The target is the tRNA threonylcarbamoyladenosine biosynthesis protein TsaE, from Alphaproteobacteria.

Target sequence: MHNLQKTFTTYSEEETALVAQDIAGFLKPRDVILLKGELGAGKSTFARALIQALCAEHTEVPSPTFTLVQTYETPNFVVWHFDLYRLNHQQEIYELGIEEAYASGVCLIEWPERLGTALPKAYLEIELSYGDHENERILCLTQR

Starting minibinder sequence: MSEERRRRAEKWARRRRAADELRARARARGRNTEATYQLVISYLDINEAFLASPEISEDTRREAGREKFLAILRSP

Structure prediction before any mutation:
């Protein structure tokens, strides 16, 4: 599979949110976005900005740390926000409705390393990491 | 212009002003964020152009945005 990959640098949450807003603007059913990075690197901030761009600026987007999944309705599709950090067994992913999410919704998946065999064939991967300066983030975007 | 189109135009104008302000501050500080702003500005341009052409569908706009995004990822 031929990957398209490019790195972008941001120096604030506002700049990172602009990138999320762009990506939100072209999403369609069956799109999958994978968010990677260490705790505190900005995955939940990115997810919030993306979901708010699809729904409304003031939409509450709590991390689904205990429920592992939260859905959001938009006029065009349902957004499925997964956070798999606390996943106990890989099989639980199917109980969360991942197959329905892949078939008809837009998926935003934090900690996708836990997907195992549930990893789809095509996705946009976004890896957030710390840069050298305060508030600097490196966003490595890979379209697979 | 309909109420919906006016509201959308105001949304995009706010996004452009925010992006321009952030870009100016980044440049004043000598930060290396030009690739990020090329991505952001290109997308703003697409959406503003589609506001000027109300006969073009939302699906066409989304496809244009996706194609531009992928082209940026392909660039060296």
């Amino acid at each position: 599979m031929h990957n398209l990959q490019k790195t972008f640098t941001t120096y604030s949450e506002e700049e990172t949110a602009l990138v999320a807003q762009d990506i939100a603007g072209f999403l369609k059913p069956r799109d999958v976005i994978l968010l990677k990075g260490e705790l505190g690197a900005g995955k939940s901030t990115f997810a919030r900005a993306l979901i708010q761009a699809l729904c409304a600026e003031h939409t509450e987007v709590p991390s689904p740390t205990f429920t592992l999944v939260q859905t959001y309705e938009t006029p065009n599709f349902v957004v499925w926000h997964f956070d798999l950090y606390r996943l106990n067994h890989q099989q639980e992913i199917y109980e969360l409705g991942i197959e329905e999410a892949y078939a008809s919704g837009v998926c935003l998946i934090e900690w996708p390393e836990r997907l195992g065999t549930a990893l789809p064939k095509a996705y946009l991967e976004i890896e957030l990491s710390y840069g050298d300066h305060e508030n600097e983030r490196i966003l490595c975007l890979t379209q697979r | 212009m309909s109420e919906e189109r006016r509201r959308r135009a105001e949304k995009w104008a706010r996004r452009r002003r925010a992006a321009d302000e952030l870009r100016a501050r980044a440049r004043a500080r000598g930060r290396n964020t030009e690739a990020t702003y090329q991505l952001v500005i290109s997308y703003l341009d697409i959406n503003e152009a589609f506001l000027a052409s109300p006969e073009i569908s939302e699906d066409t706009r989304r496809e244009a945005g996706r194609e531009k995004f992928l082209a940026i990822l392909r660039s060296p």

Every structure and outcome here is a computed view of the interface, not a laboratory measurement.

## Arg66 in helix 3

Is changing the binder's arginine 66 to alanine positive, negative or neutral for affinity? Strongly negative, the prediction says.

Arg66 forms a salt bridge with the target's Asp31, hydrogen-bonds to its Phe26 backbone and rests against Phe26 and Lys28. Alanine lacks the charge and reach for this, which probably explains why the variant has no reliable binding position. The starting design remains the template, the best so far, on which the next variant is built.

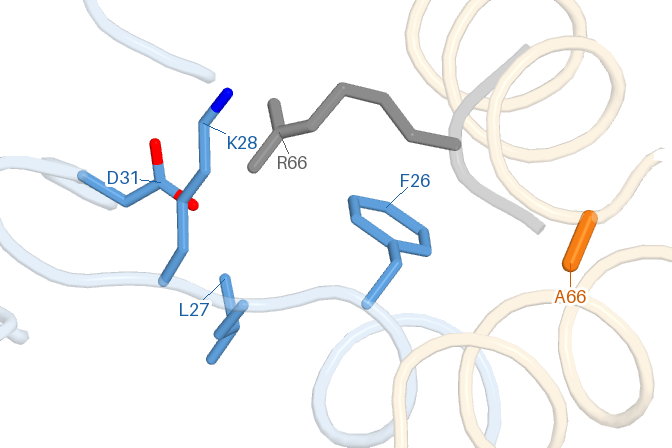
Arginine 66 to alanine, overlaid on the template's pose, with the old side chain gray, the new one orange and target Phe26, Lys28 and Asp31 blue. Here and below, any dashes link polar atoms that lie close in one sampled model; only those that persist from model to model count as bonds in the text.

## Gly65 in helix 3

What is the effect of glycine 65 to leucine on affinity? Predicted affinity increases.

Gly65 only grazes the target's Phe26, whereas leucine lies against target Gly25. Binder Arg61 loses its hydrogen bond to that glycine's backbone, but filling empty space with a nonpolar side chain seems worth the trade. This variant becomes the template.

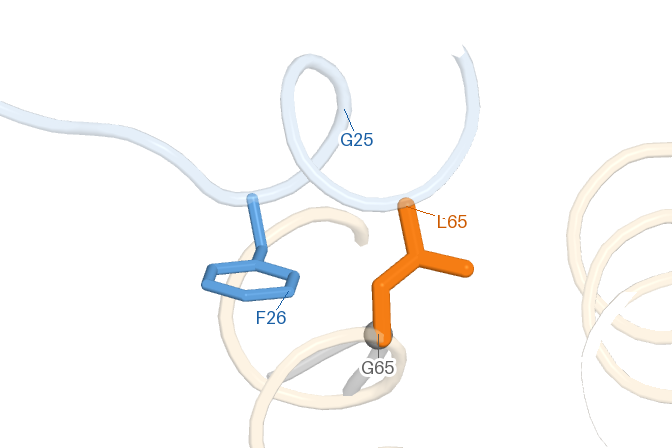
Glycine 65 to leucine, beside target Gly25 and Phe26.

## Ala35 in helix 2

Would you call alanine 35 to methionine a gain or a loss for binding? Seemingly neither; it is modelled as a wash.

Methionine keeps alanine's contact with the target's Phe8 and extends to its Lys6. Meanwhile binder Ile72 loses touch with that lysine, so one contact may simply replace another. The template keeps alanine.

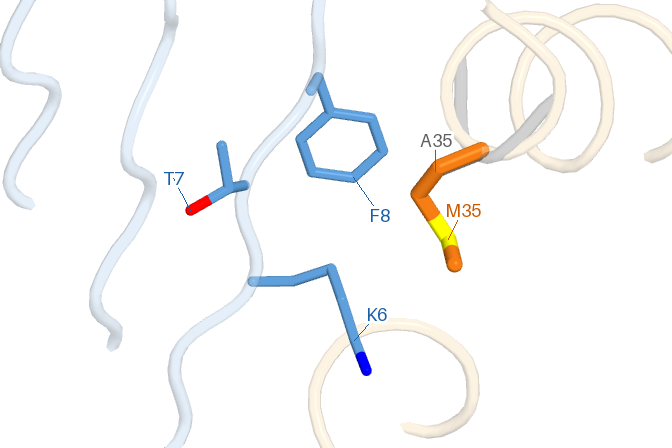
Alanine 35 to methionine, with target Lys6, Thr7 and Phe8.

## Arg31 and Ala35

Might a variant with arginine 31 to phenylalanine and alanine 35 to tyrosine bind more poorly? Yes, far poorer binding is expected.

In the template, the loop residue Arg31 leans on target Tyr11, and Ala35 on target Phe8. With both rings added, no dependable complex emerges. A rigid tyrosine may be too bulky at position 35, but neither substitution can be blamed alone. Both are dropped.

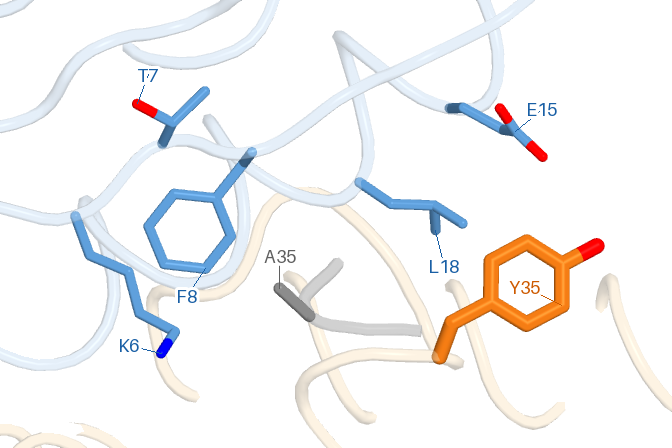
Alanine 35 to tyrosine, overlaid on the template's pose near target Lys6, Phe8 and Glu15.

## Arg31 on its own

What does arginine 31 to histidine do to affinity? It raises it, according to the prediction.

Histidine sits against the target's Tyr11 as arginine does, and elsewhere binder Phe69 picks up target Ile23. A compact ring may suit the tyrosine better than a long, flexible chain, though the contacts alone do not settle this. His31 joins the template.

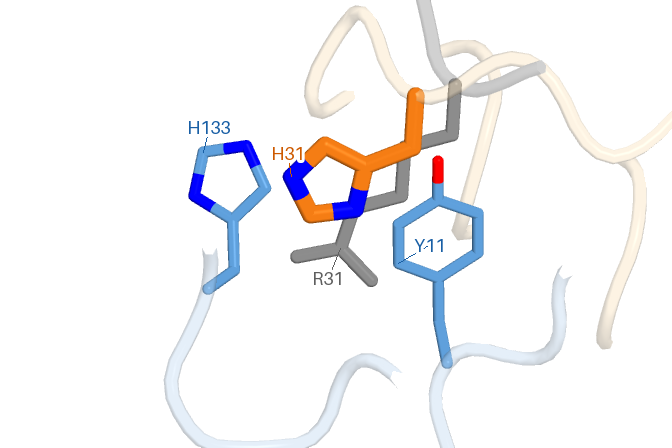
Arginine 31 to histidine, beside target Tyr11 and His133.

## Ile72 in helix 3

Does isoleucine 72 to tyrosine rate as positive, negative or neutral? Negative for computed affinity.

Tyrosine retains isoleucine's contact with target Phe8 and also touches target Lys6. However, binder Leu39 comes away from Phe8, and binder Thr33 and Leu70 leave the target's Tyr11 and Leu4. The larger ring appears to disturb the surrounding fit, and Ile72 stays.

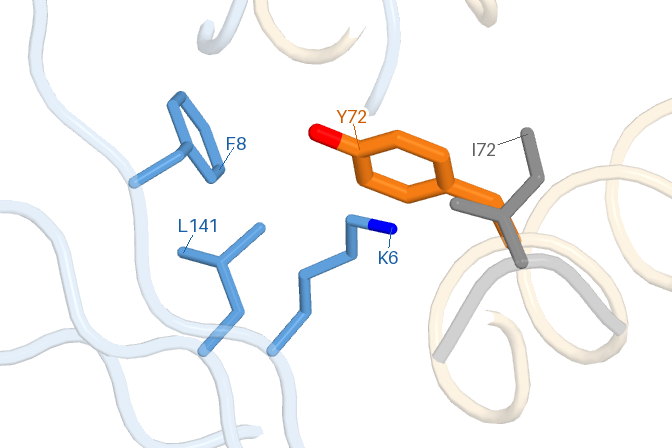
Isoleucine 72 to tyrosine, with target Lys6, Phe8 and Leu141.

## Arg15 and Thr33

How do arginine 15 to leucine and threonine 33 to lysine together affect affinity? Modelled affinity decreases.

In helix 1, leucine preserves Arg15's contact with target Leu18 but cannot make its hydrogen bond to target Gln21. In the loop, Thr33 touches target Tyr11 and hydrogen-bonds to target Glu15, while lysine finds no lasting partner. Either loss could outweigh the contacts gained elsewhere. Neither substitution is kept.

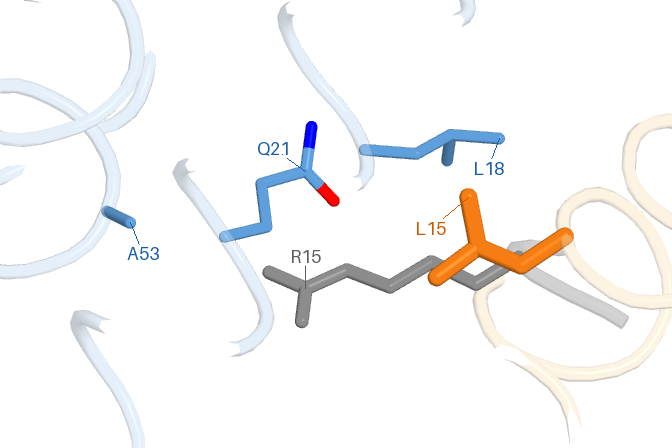
Arginine 15 to leucine, with target Leu18, Gln21 and Ala53.

## Tyr43 and Arg61

In your view, is tyrosine 43 to glycine with arginine 61 to glutamine a gain or a loss? Seemingly a gain in predicted binding.

Tyr43, in helix 2, lies against the target's Asp22, Gly25 and Phe26 and hydrogen-bonds to their backbone; glycine hardly reaches Asp22. In helix 3, Arg61 only brushes target Gly25, and glutamine makes no consistent contact.

Elsewhere, binder Lys68 gains a salt bridge with target Asp22, and binder Val40 meets target Val19. Removing the ring may let the helices settle more snugly, although the credit belongs to the pair. Both substitutions enter the template.

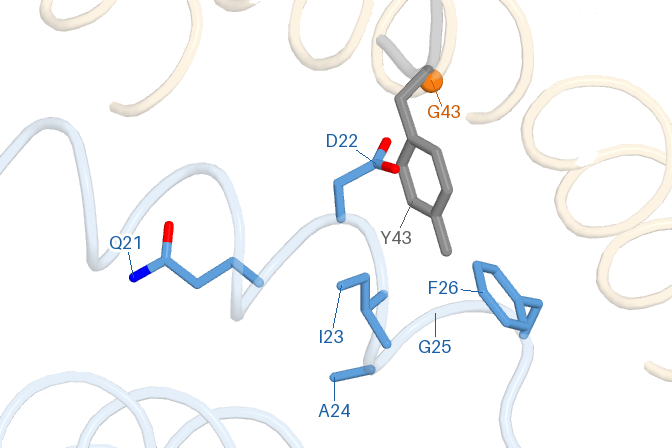
Tyrosine 43 to glycine, facing target Asp22, Gly25 and Phe26.

## Leu39 in helix 2

Might leucine 39 to glutamate weaken binding? Yes, much weaker binding is expected.

Leu39 nestles against the target's Phe8 and Val19, whereas glutamate holds on to nothing. Hydrogen bonds from binder Arg15 and Thr33 to target Gln21 and Glu15 also disappear. This oily patch probably cannot repay the cost of stripping water from a charged group. The template keeps leucine.

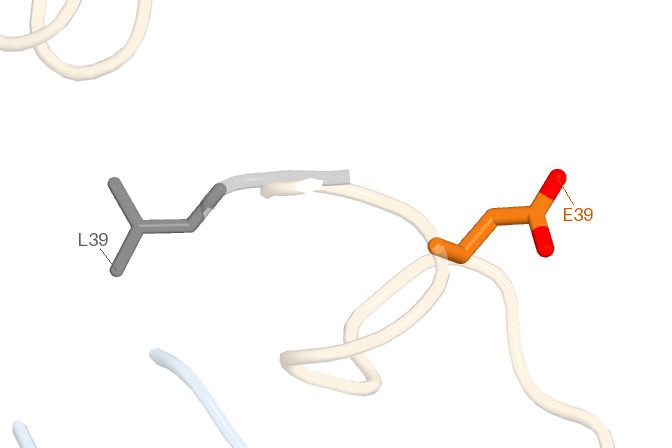
Leucine 39 to glutamate, with the old binder laid onto the new pose and no target residue near enough to draw.

## A charge at position 35

What does alanine 35 to glutamate do to affinity? Nothing meaningful; computed affinity holds steady.

Glutamate still touches the target's Phe8 and adds a salt bridge with its Lys6. Such pairs often yield little where water competes for both charges, which may be the case here. Ala35 remains.

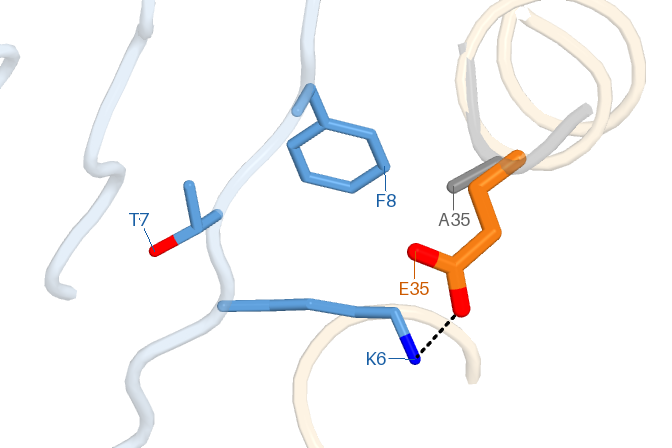
Alanine 35 to glutamate, with target Lys6, Thr7 and Phe8.

## Arg62 in helix 3

Is arginine 62 to methionine positive, negative or neutral for affinity? Most likely neutral, going by the prediction.

Both side chains lie along target Phe26, and methionine also reaches target Lys28. This suggests that arginine contributes through its hydrocarbon stem more than its charge. The template is unchanged.

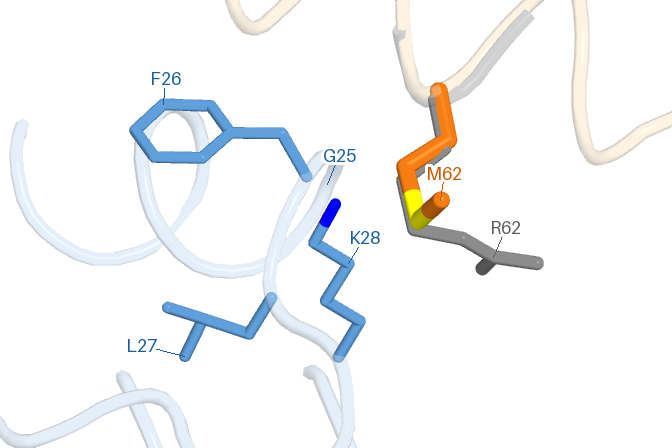
Arginine 62 to methionine, beside target Phe26 and Lys28.

## Glu63 and Arg66

What effect do glutamate 63 to tryptophan and arginine 66 to lysine have together? Predicted affinity falls sharply.

In helix 3, Glu63 scarcely meets target Lys28, while Arg66 holds the target's Asp31 and Phe26 backbone. The variant cannot be placed on the target with confidence. Lysine keeps the charge but lacks arginine's broad, hydrogen-bonding tip, which may matter; the bulky tryptophan could also be responsible. Both are set aside.

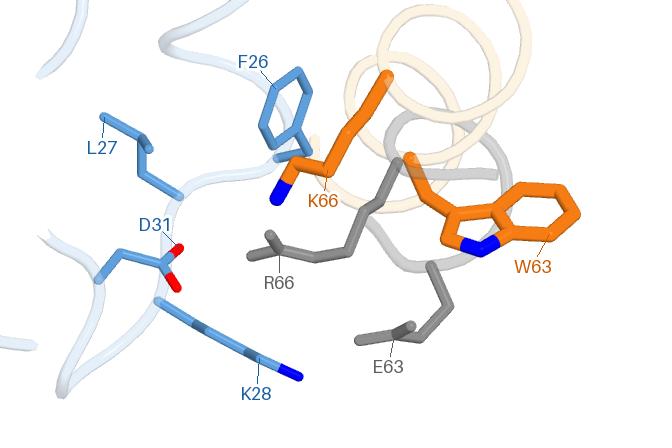
Glutamate 63 to tryptophan and arginine 66 to lysine, overlaid on the template's pose near target Phe26, Lys28 and Asp31.

## Thr36 in helix 2

Would you judge threonine 36 to lysine a gain or a loss for binding? A loss, as modelled.

Like threonine, lysine hydrogen-bonds to the target's Thr9 backbone and touches its Glu15. It adds a salt bridge to Glu15 and a contact with target Val19, but binder Thr33 loses its hydrogen bond to the first and binder Val40 its contact with the second. The longer chain seems to displace its neighbours. Thr36 stays.

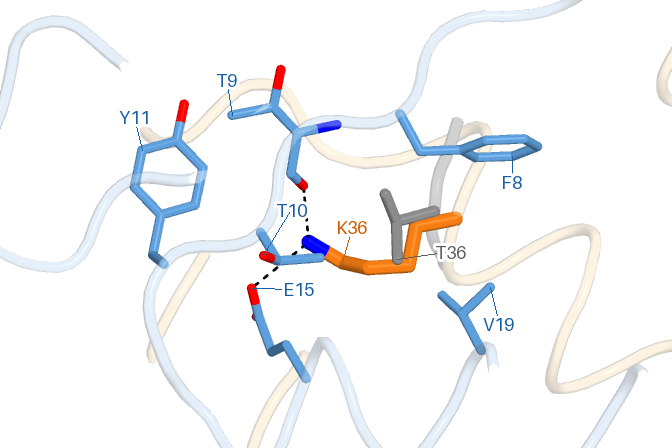
Threonine 36 to lysine, among target Thr9, Glu15 and Val19.

## Leu22 in helix 1

Might the leucine 22 to valine variant bind more poorly? No; binding is predicted to be similar.

Leucine spans the target's Glu14 and Glu15. The shorter valine reaches only Glu15, while binder Ala18 now meets target Leu18, perhaps making up the difference. The template retains Leu22.

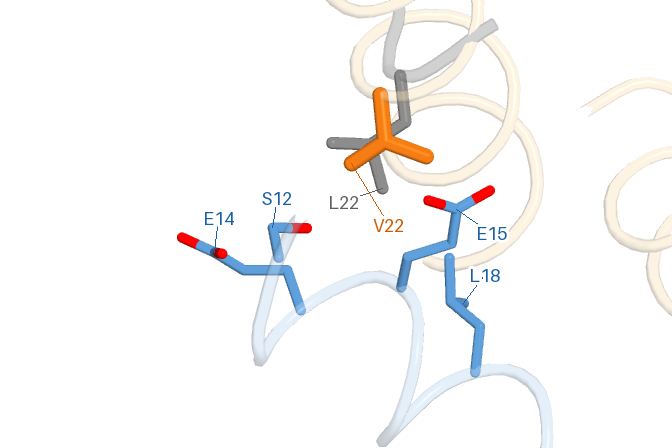
Leucine 22 to valine, with target Glu14, Glu15 and Leu18.

## Ala18 and Ile72

What do alanine 18 to arginine and isoleucine 72 to glutamate do to affinity? They are predicted to lower it greatly.

Ala18, in helix 1, only skims target Glu14 and Leu18, while Ile72 rests on target Lys6 and Phe8. The variant finds no convincing bound arrangement. A charge against Phe8 is a plausible cause, echoing position 39, but the added arginine cannot be excluded. Neither is carried forward.

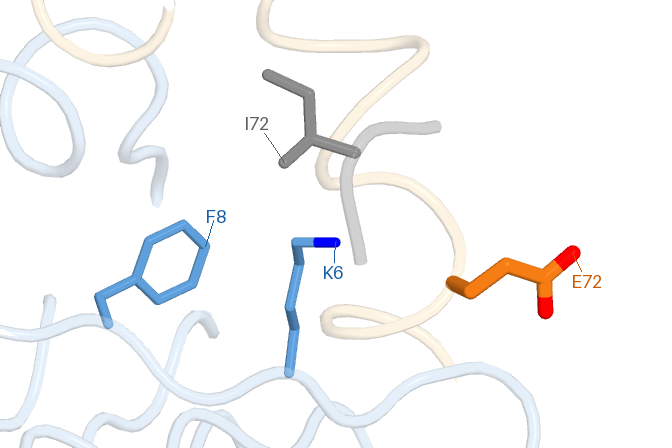
Isoleucine 72 to glutamate, overlaid on the template's pose beside target Lys6 and Phe8.

## Ala19 in helix 1

How does alanine 19 to leucine rate: positive, negative or neutral? Neutral for modelled affinity.

Leucine turns a glancing touch on the target's Leu18 into a proper contact. Binder Arg15 and Val40 already cover that residue, so there may be little left to bury. Ala19 stays.

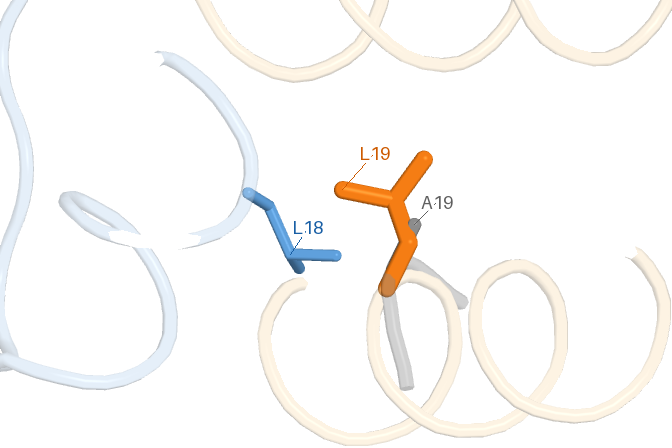
Alanine 19 to leucine, next to target Leu18.

## Lysine at position 62

How does arginine 62 to lysine affect affinity? The prediction shows no discernible effect.

Lysine keeps the contact with target Phe26 and adds a hydrogen bond to the target's Leu27 backbone. As with methionine, a long stem against the ring appears sufficient. The template keeps Arg62.

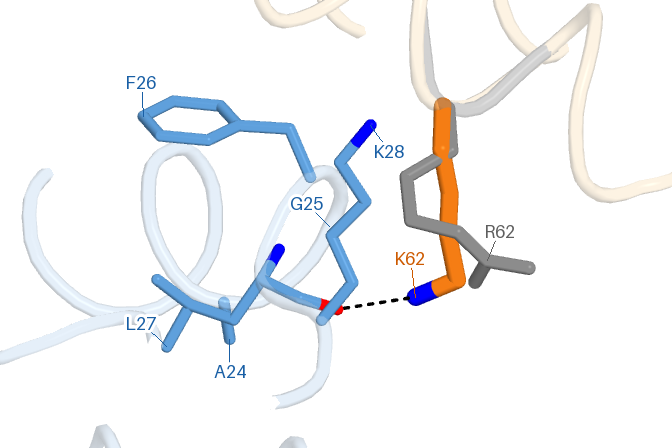
Arginine 62 to lysine, with target Phe26, Leu27 and Lys28.

## What TsaE wants from a binder

The best design overall carries arginine 31 to histidine, tyrosine 43 to glycine, arginine 61 to glutamine and glycine 65 to leucine. It is predicted to bind far better than the start, with a confidently modelled interface.

Final sequence: MSEERRRRAEKWARRRRAADELRARARARGHNTEATYQLVISGLDINEAFLASPEISEDTQREALREKFLAILRSP

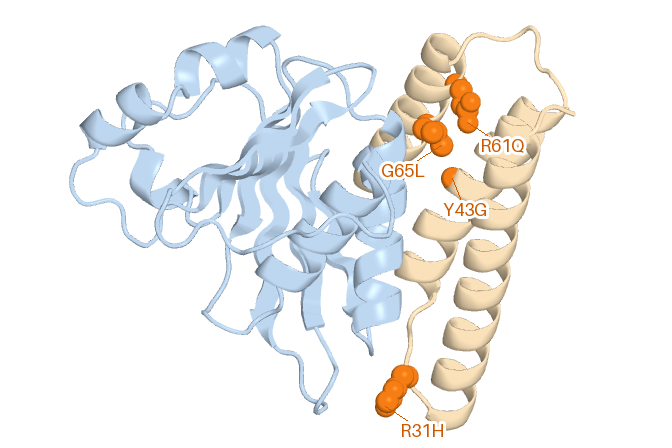
The final complex, with the target pale blue, the binder pale orange and side chains that differ from the start as orange spheres.

The predictions favor a nonpolar centre. Binder Leu39, Ile72 and Leu73 gather around target Phe8, binder Val40 covers target Leu18 and Val19, and binder Leu65 and Phe69 meet the region around target Phe26. Of these, Val40, Phe69 and Leu73 are never varied, so their importance is inferred from contacts alone.

Around that centre, the predictions favor well-fitted polar residues on the binder: Arg66 for the target's Asp31 and Phe26 backbone, compact Thr33 and Thr36 for its Thr9 and Glu15, and His31 against its Tyr11. Glycine at binder position 43, tested only alongside Gln61, is preferred to tyrosine. Positions 19, 22 and 62 tolerate the alternatives tried, and position 35 accepts methionine or glutamate without benefit.

They disfavor trimming Arg66 to alanine, placing glutamate at 39, and enlarging 36 to lysine or 72 to tyrosine. Tyrosine at 35, lysine at 66 and glutamate at 72 are also suspect, though each appears only in a pair. On this surface, an extra contact or salt bridge does not by itself improve predicted binding, so it pays to check what the neighbouring residues give up.